# Designing a minibinder against TsaE

The target is the tRNA threonylcarbamoyladenosine biosynthesis protein TsaE from Candidatus Moranbacteria: MTETHTTQSTEETRALGKTLAGTILPGTLLCLTGELGAGKTTLVQGLLEGLGAERPYVSPTFVIMKQYELFVSSVTGVKRIYHADAYRVGSKDFTEIGFTEWCADRDGLVILEWPERIADILPEKRIDITLTSLSETEREIRIN

The starting design is a 63-residue minibinder: SAEERRHRRFRRQVRARRPFLERHGVFVERVDEDQVIFAFPAETIEELKHAYRVHKRFMREAQ

In silico complex, binder last:
Amino acid sequence: MTETHTTQSTEETRALGKTLAGTILPGTLLCLTGELGAGKTTLVQGLLEGLGAERPYVSPTFVIMKQYELFVSSVTGVKRIYHADAYRVGSKDFTEIGFTEWCADRDGLVILEWPERIADILPEKRIDITLTSLSETEREIRIN
Amino acid sequence: SAEERRHRRFRRQVRARRPFLERHGVFVERVDEDQVIFAFPAETIEELKHAYRVHKRFMREAQ
Repeated sequence: MTETHTTQSTEETRALGKTLAGTILPGTLLCLTGELGAGKTTLVQGLLEGLGAERPYVSPTFVIMKQYELFVSSVTGVKRIYHADAYRVGSKDFTEIGFTEWCADRDGLVILEWPERIADILPEKRIDITLTSLSETEREIRIN
Repeated sequence: SAEERRHRRFRRQVRARRPFLERHGVFVERVDEDQVIFAFPAETIEELKHAYRVHKRFMREAQ
């Protein structure tokens, strides 16, 4: 089932992320695809906010992975978040550091950017989110 | 409650081991009543593998 949203600003994209957090079940893998500047970071900021992963979220300038341990579960029961970026890392390396374990975590949510870099190890069961720039301020967000 | 005691114990262990963790590439971005955030700002994959190994051992021991 495909959902498509159009947003007109950074604030709307962030709000969509916050809304999505209210329906994301623990044990989910979210795969985010989009070109640089398509709004992935903004959507993730909204998602983290909605999950109760409170600020300050420093998005360290060049970080492959962050792990959030939440003592107050999200409304759907998420207690742990693995936010990872596969841009610089191949499938073998991702497997070795723990990707398979992250995806198997029944309390966890995996938010993966640049999933195409490790496509050969992605579980079949996942949610794919594609962000596309329609203009300087408009974004299309497709959720499959 | 038992869950609250486990969270307090976990936070105490994180605070006590923070200098060790950070020396090994496991950065503690936040530790408070609501959450703990670990960041892995490794510049190479080998640094990341090392840091995550240290992190996993810590998580096992802090349970």

The site centres on a target strand running from Ile64 to Leu70, which pairs with the binder's second strand through backbone hydrogen bonds. The binder's first helix rests against target Phe71 in the following loop. Its second helix covers the target's hydrophobic Ile64, Met65, Ile97 and Trp102, bordered by the acidic Asp93, Glu96 and Glu101.

All structures and outcomes here are computed, and none comes from a measurement. Each round makes mutations in the binder, beginning from the best design so far.

## Round 1

Q: Binder Gln35 hydrogen-bonds to the backbone of target Gly52 and Glu54, and binder Phe38 pairs its backbone with target Gln67. Would Gln35Trp/Phe38Thr make a stronger or weaker binder?

A: Much weaker, by prediction. No reliable bound pose emerges, so contacts cannot show which mutation is responsible. The starting design stays.

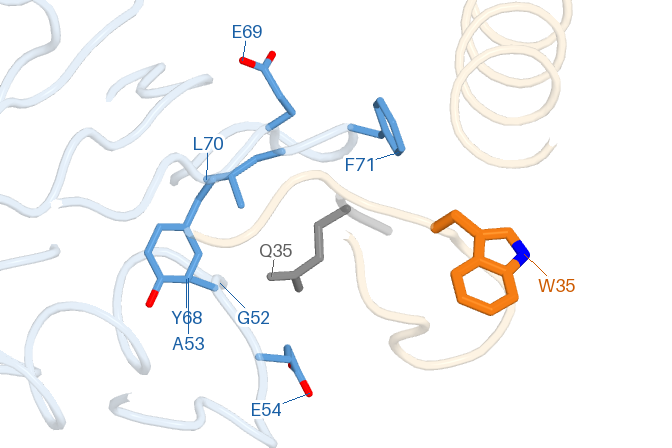
Gln35Trp overlaid on the earlier pose, with the old side chain gray, the new one orange, and target residues including Gly52, Glu54 and Leu70 blue. Each close-up shows one of several predicted models, with close polar atoms joined by dashes; only those that persist from model to model count as bonds in the text.

## Round 2

Q: Binder Asp34 shares a backbone hydrogen bond with target Phe71, and binder Lys49 forms salt bridges with target Asp93 and Glu96. Does Asp34Pro/Lys49Leu outperform the best design so far?

A: No, it is predicted to underperform badly. Pro34 keeps the backbone bond and touches target Glu54. Leu49 still meets target Glu96 and Ile97 but cannot pair with the acids. That loss is a plausible cause, though proline may also strain the loop.

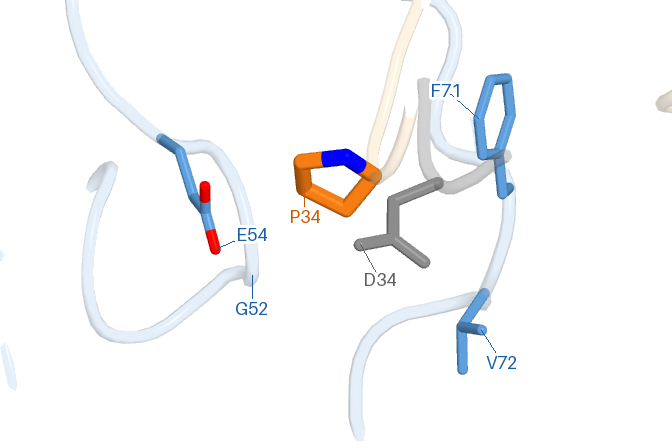
Asp34Pro beside target Glu54 and Phe71.

## Round 3

Q: Binder Phe38 pairs with target Gln67, and binder Lys49 bridges target Asp93 and Glu96. Does Phe38His/Lys49Leu damage binding?

A: It does; predicted binding suffers severely, and the binder has no dependable placement. Lys49Leu is shared with round 2, which casts suspicion on it without isolating it.

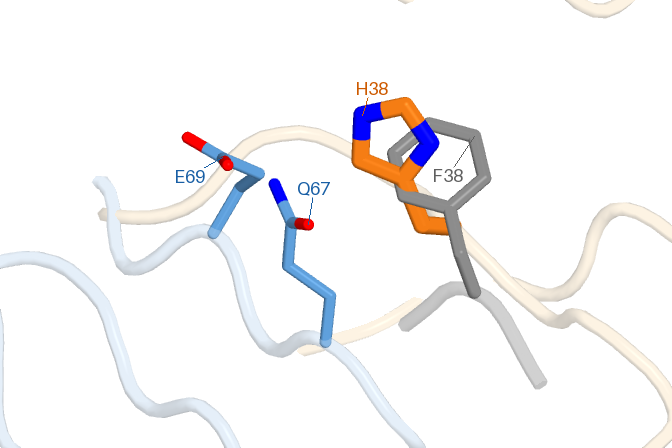
Phe38His overlaid on the earlier pose, near target Gln67 and Glu69.

## Round 4

Q: Binder Glu29 forms a salt bridge with target Lys66, and the backbone of binder Glu43 hydrogen-bonds to target Arg88. Would you call Glu29Tyr/Glu43Asp stronger or weaker?

A: Neither; predicted binding is comparable, and the pair is not kept. Tyr29 lies against target Lys66, while Asp43 only grazes target Arg88. A new salt bridge from binder Arg30 to target Glu54 may offset the lost one.

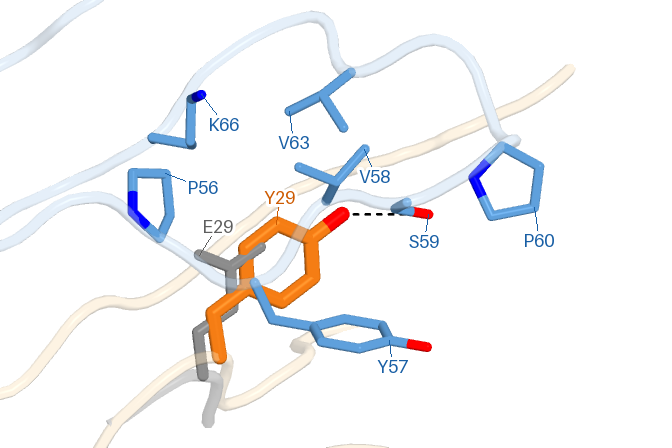
Glu29Tyr with target Lys66, Val63 and Pro56 through Pro60.

## Round 5

Q: Binder His7 rests on target Phe71, and binder Glu29 pairs with target Lys66. Does His7Phe/Glu29Lys outperform the best design so far?

A: No, its computed binding falls far short. Phe7 reaches target Leu70 and Phe71, but binder Phe10, Arg11 and Val36 all lose that ring. Lys29 leaves the interface, perhaps repelled by target Lys66 in a way the neutral tyrosine is not. Either change could be costly.

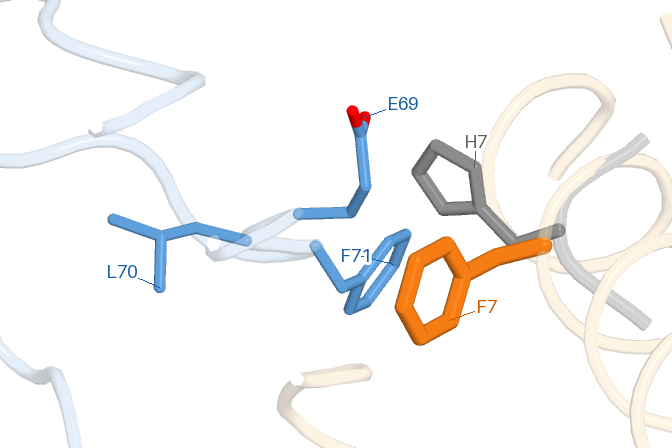
His7Phe beside target Glu69, Leu70 and Phe71.

## Round 6

Q: Binder His7 touches target Phe71. Binder Tyr52 sits against target Met65, Ile97 and Trp102, hydrogen-bonding to target Gln67 and Trp102. Does His7Gln/Tyr52Met damage binding?

A: It doesn't; modelled binding is stable, and the starting design remains. Gln7 adds a hydrogen bond to the backbone of target Phe71. Met52 keeps only target Met65 and Ile97, so the tyrosine's hydrogen bonds seem either dispensable or compensated for.

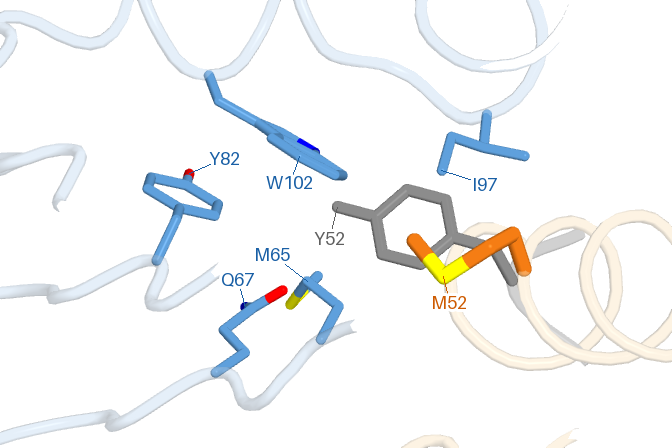
Tyr52Met among target Met65, Gln67, Ile97 and Trp102.

## Round 7

Q: Binder Ile37 leans on target Tyr68, and the backbone of binder Glu43 bonds to target Arg88. Would Ile37Arg/Glu43Trp give a stronger or weaker binder?

A: Far weaker, in the prediction. Arg37 still meets target Tyr68 and Trp43 finds target Phe62, but binder Gln35 loses target Gly52 and Ala53. Replacing a strand-favoring isoleucine may unsettle the paired strands, although the bulky tryptophan could also be responsible.

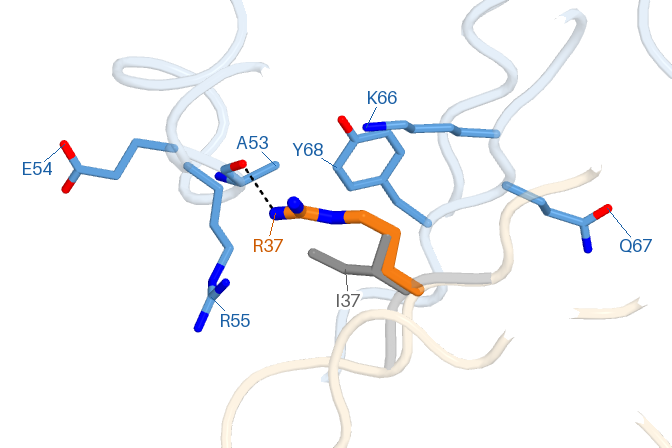
Ile37Arg near target Glu54, Arg55, Lys66 and Tyr68.

## Round 8

Q: Binder Phe38 pairs with target Gln67, and binder Lys56 forms a salt bridge with target Glu101. Does Phe38Lys/Lys56Asn outperform the best design so far?

A: No, it is expected to bind far less well, and no trustworthy complex results. Asparagine cannot make the salt bridge, and a charge in place of the aromatic ring may disturb the binder's own packing.

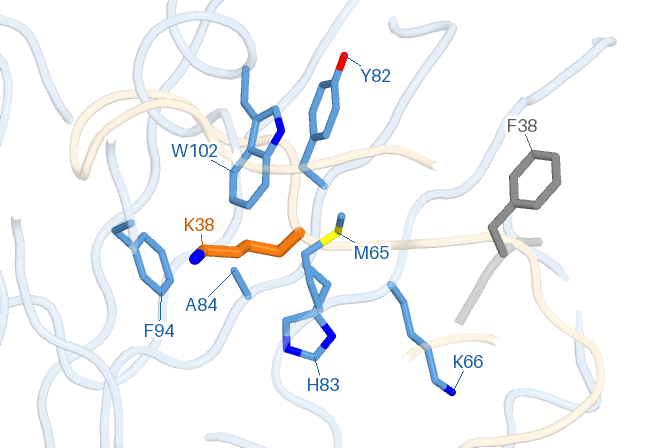
Phe38Lys overlaid on the earlier pose, with target Met65, Lys66, Tyr82 and Trp102.

## Round 9

Q: Binder Asp34 bonds to target Phe71 through its backbone. Binder Gln35 bonds to target Gly52 and Glu54 and touches target Ala53 and Leu70. Does Asp34Ala/Gln35Gly damage binding?

A: It doesn't; predicted binding improves, and both mutations are carried forward. Ala34 keeps the backbone bond, while Gly35 merely brushes target Glu69 and Phe71. The contacts do not explain the gain. Perhaps smaller residues let the turn settle more easily into the strand.

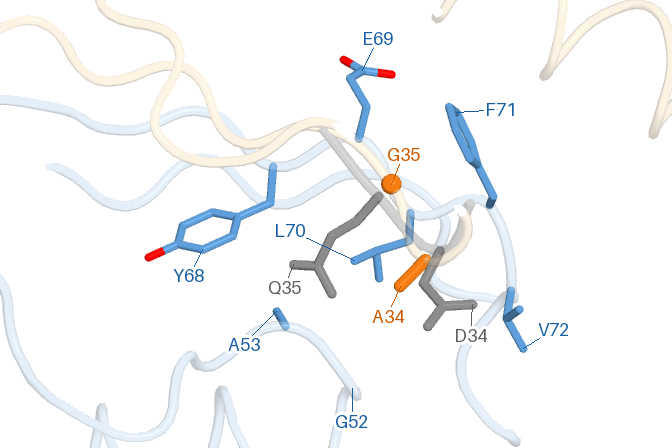
Asp34Ala/Gln35Gly beside target Gly52, Ala53 and Tyr68 through Val72.

## Round 10

Q: Binder Ala42 hardly reaches target Ile64. Binder Tyr52 contacts target Met65, Ile97 and Trp102, with hydrogen bonds to target Gln67 and Trp102. Would Ala42Leu/Tyr52Phe be stronger or weaker?

A: Stronger, by prediction, and it becomes the best design so far. Leu42 nestles against target Ile64 and Arg88 and makes a backbone hydrogen bond with target Phe62, while binder Phe40 gains one with target Ile64. Phe52 keeps the hydrophobic contacts without the hydroxyl. Longer strand pairing and a better nonpolar fit probably outweigh some packing lost at target Glu69 and Phe71, but neither mutation can take sole credit.

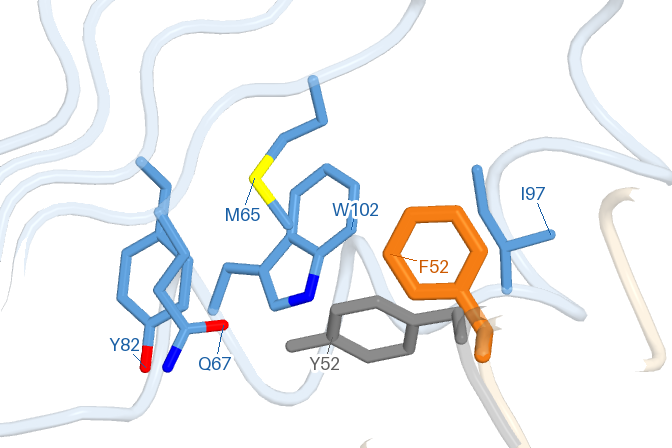
Tyr52Phe among target Met65, Gln67, Ile97 and Trp102.

## Round 11

Q: Binder Arg11 lies on target Phe71, and binder Met59 on target Glu69. Does Arg11Glu/Met59Phe outperform the best design so far?

A: No, they are predicted to perform alike, so the pair is left behind. Both contacts persist, and Phe59 also reaches target Arg80. The tolerated charge reversal suggests that position 11 works mainly through its side-chain carbons.

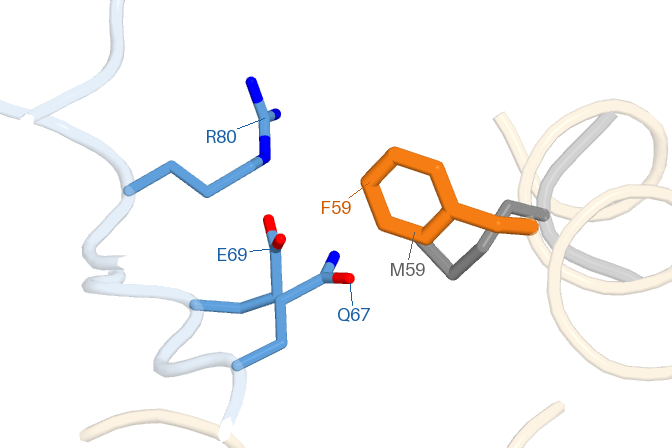
Met59Phe near target Gln67, Glu69 and Arg80.

## Round 12

Q: Binder His7 touches target Phe71, while binder Val31 has no lasting target contact. Does His7Asn/Val31Asn damage binding?

A: It doesn't; computed binding holds steady, and neither mutation is kept. Asn7 still meets target Phe71 and Asn31 stays off the interface, which probably explains why little changes.

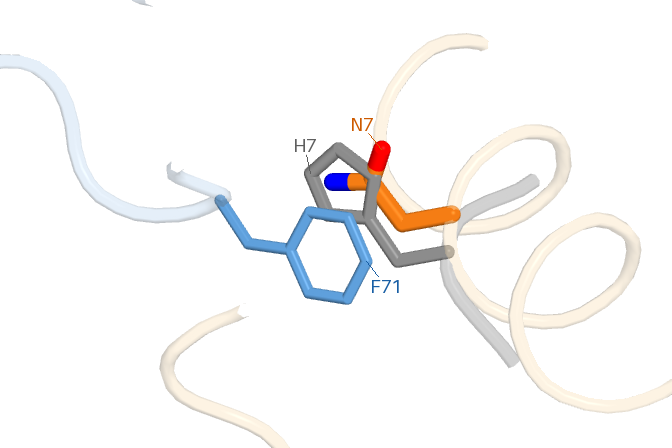
His7Asn beside target Phe71.

## Round 13

Q: Binder His7 rests on target Phe71, and binder Arg30 now only skims target Ala53 and Glu54. Would His7Asn/Arg30Ile make a stronger or weaker binder?

A: Much weaker, as modelled, with no convincing pose. Since His7Asn is tolerated in round 12, Arg30Ile is the likelier cause. The arginine's faint contacts do not account for this; it may support the binder's fold.

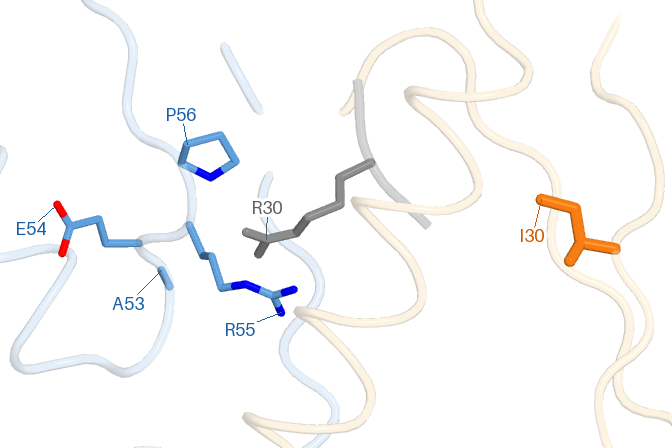
Arg30Ile overlaid on the earlier pose, near target Ala53 through Pro56.

## Round 14

Q: Binder Glu33 grazes target Phe71, and binder Phe38 pairs with target Gln67. Does Glu33Arg/Phe38Ser outperform the best design so far?

A: No, it is predicted to underperform greatly, and its position on the target is uncertain. Threonine, histidine, lysine and serine at position 38 have each accompanied such a result, always with a second mutation. The hydrophobic ring may hold the binder's strand in shape for pairing.

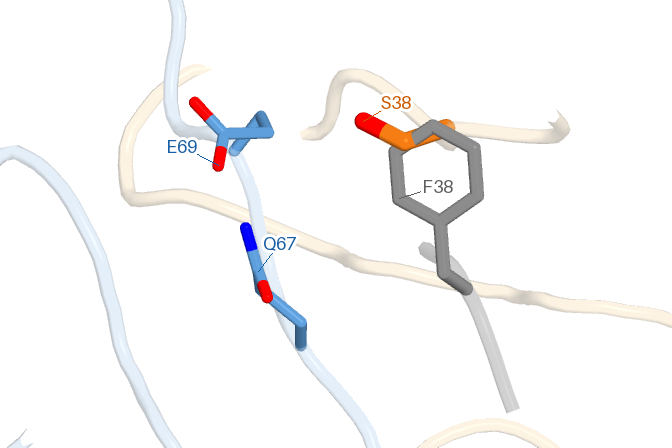
Phe38Ser overlaid on the earlier pose, near target Gln67 and Glu69.

## Round 15

Q: Binder Glu33 scarcely meets target Phe71, and binder Arg53 has no consistent target partner. Does Glu33Trp/Arg53Pro damage binding?

A: It does; expected binding suffers heavily, and no clear binding mode remains. Proline lacks the amide hydrogen a helix needs, so it may break the second helix, though Trp33 cannot be ruled out.

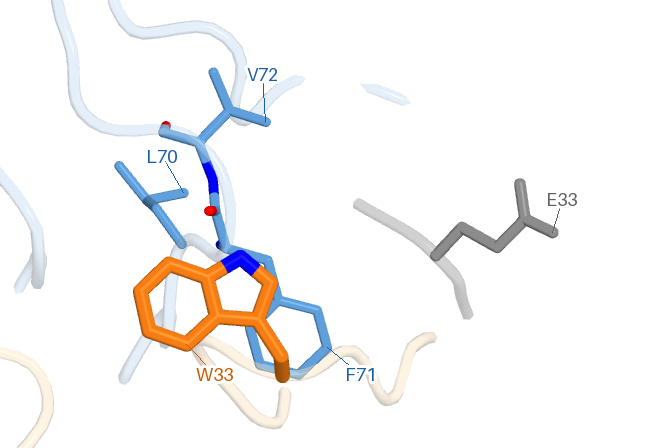
Glu33Trp overlaid on the earlier pose, near target Leu70, Phe71 and Val72.

## Round 16

Q: Binder Arg30 skims target Ala53 and Glu54, while binder His55 touches and hydrogen-bonds to target Gln67. Would you call Arg30Ile/His55Phe stronger or weaker?

A: Far weaker, in the computation, with no reliable pose. This adds to the suspicion of Arg30Ile, but phenylalanine also cannot supply the histidine's hydrogen bond.

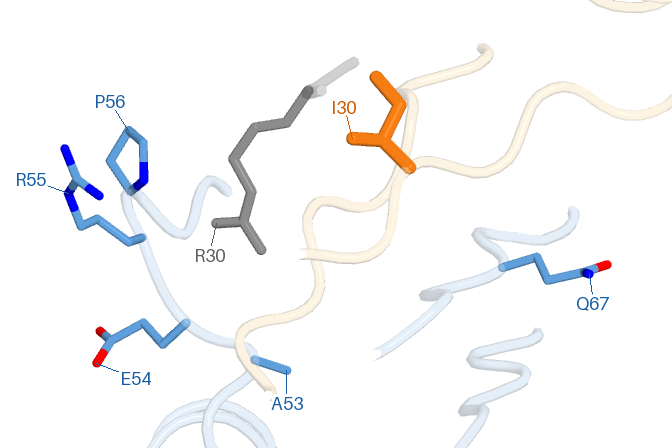
Arg30Ile overlaid on the earlier pose, with target Ala53, Glu54 and Gln67.

## Round 17

Q: Binder Ile45 sits against target Val89 and Asp93, and binder Leu48 against target Ile64 and Ile97. Does Ile45Gln/Leu48Pro outperform the best design so far?

A: No, its predicted binding is far poorer, and the binder cannot be placed with confidence. A polar glutamine and a helix-breaking proline probably spoil the surface that covers the target's hydrophobic patch.

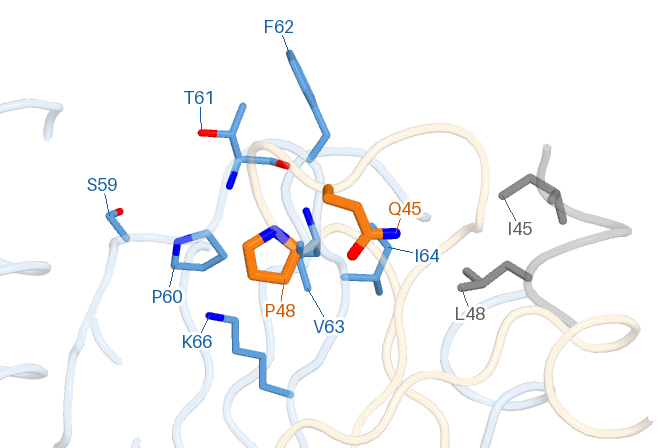
Ile45Gln/Leu48Pro overlaid on the earlier pose, with target Ser59 through Ile64 and Lys66.

## Round 18

Q: Binder His7 touches target Phe71, and binder Phe10 touches target Glu69 and Phe71. Does His7Trp/Phe10Ile damage binding?

A: It does; predicted binding suffers. Trp7 spans target Glu69 and Phe71, but Ile10 drops out of contact and binder His55 loses its hydrogen bond to target Gln67. A larger ring at position 7 apparently cannot stand in for Phe10, and may itself shift the fit.

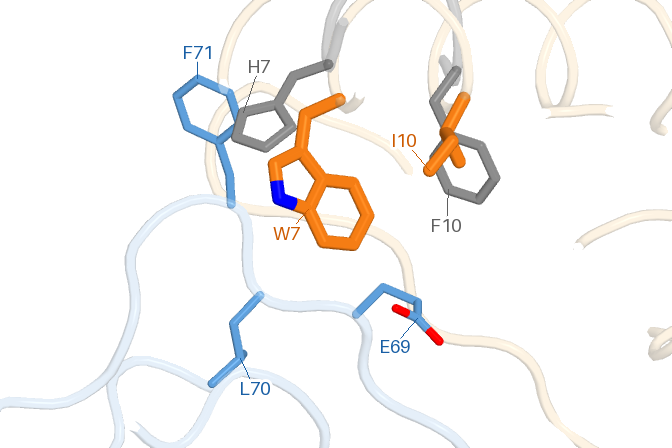
His7Trp/Phe10Ile beside target Glu69, Leu70 and Phe71.

## The resulting design

The best design overall comes from round 10 and carries Asp34Ala/Gln35Gly/Ala42Leu/Tyr52Phe. It is predicted to bind better than the start, with a confidently modelled interface.

Its sequence is: SAEERRHRRFRRQVRARRPFLERHGVFVERVDEAGVIFAFPLETIEELKHAFRVHKRFMREAQ

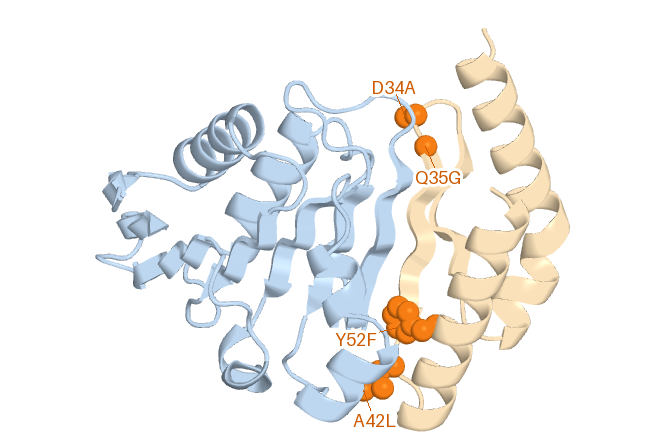
The final complex, with the target pale blue, the binder pale orange, and side chains that differ from the start as orange spheres.

## What this target wants

The predictions favor a binder strand that pairs along the target from Phe62 to Phe71, using the backbone of binder positions 34, 36, 38, 40 and 42. They favor small residues at 34 and 35 taken together, and leucine at 42 together with phenylalanine at 52.

On the binder's second helix, the favored pattern is nonpolar side chains at 45, 48 and 52, covering target Ile64, Met65, Val89, Ile97 and Trp102. Beside them, binder Lys49 offers a positive charge to target Asp93 and Glu96, and binder His55 a hydrogen bond to target Gln67. Binder Phe10 supplies a ring for target Phe71, and binder Ile37 a branched side chain for target Tyr68. Binder positions 11, 31 and 59 appear more forgiving, and position 7 accepts glutamine or asparagine.

Because the mutations come in pairs, individual blame remains an inference. With that caution, the predictions argue against replacing binder Phe38 with a polar residue, Arg30 with isoleucine or Lys49 with leucine. They also disfavor proline in the second helix, a large hydrophobic ring at binder position 7, and a positive charge facing target Lys66.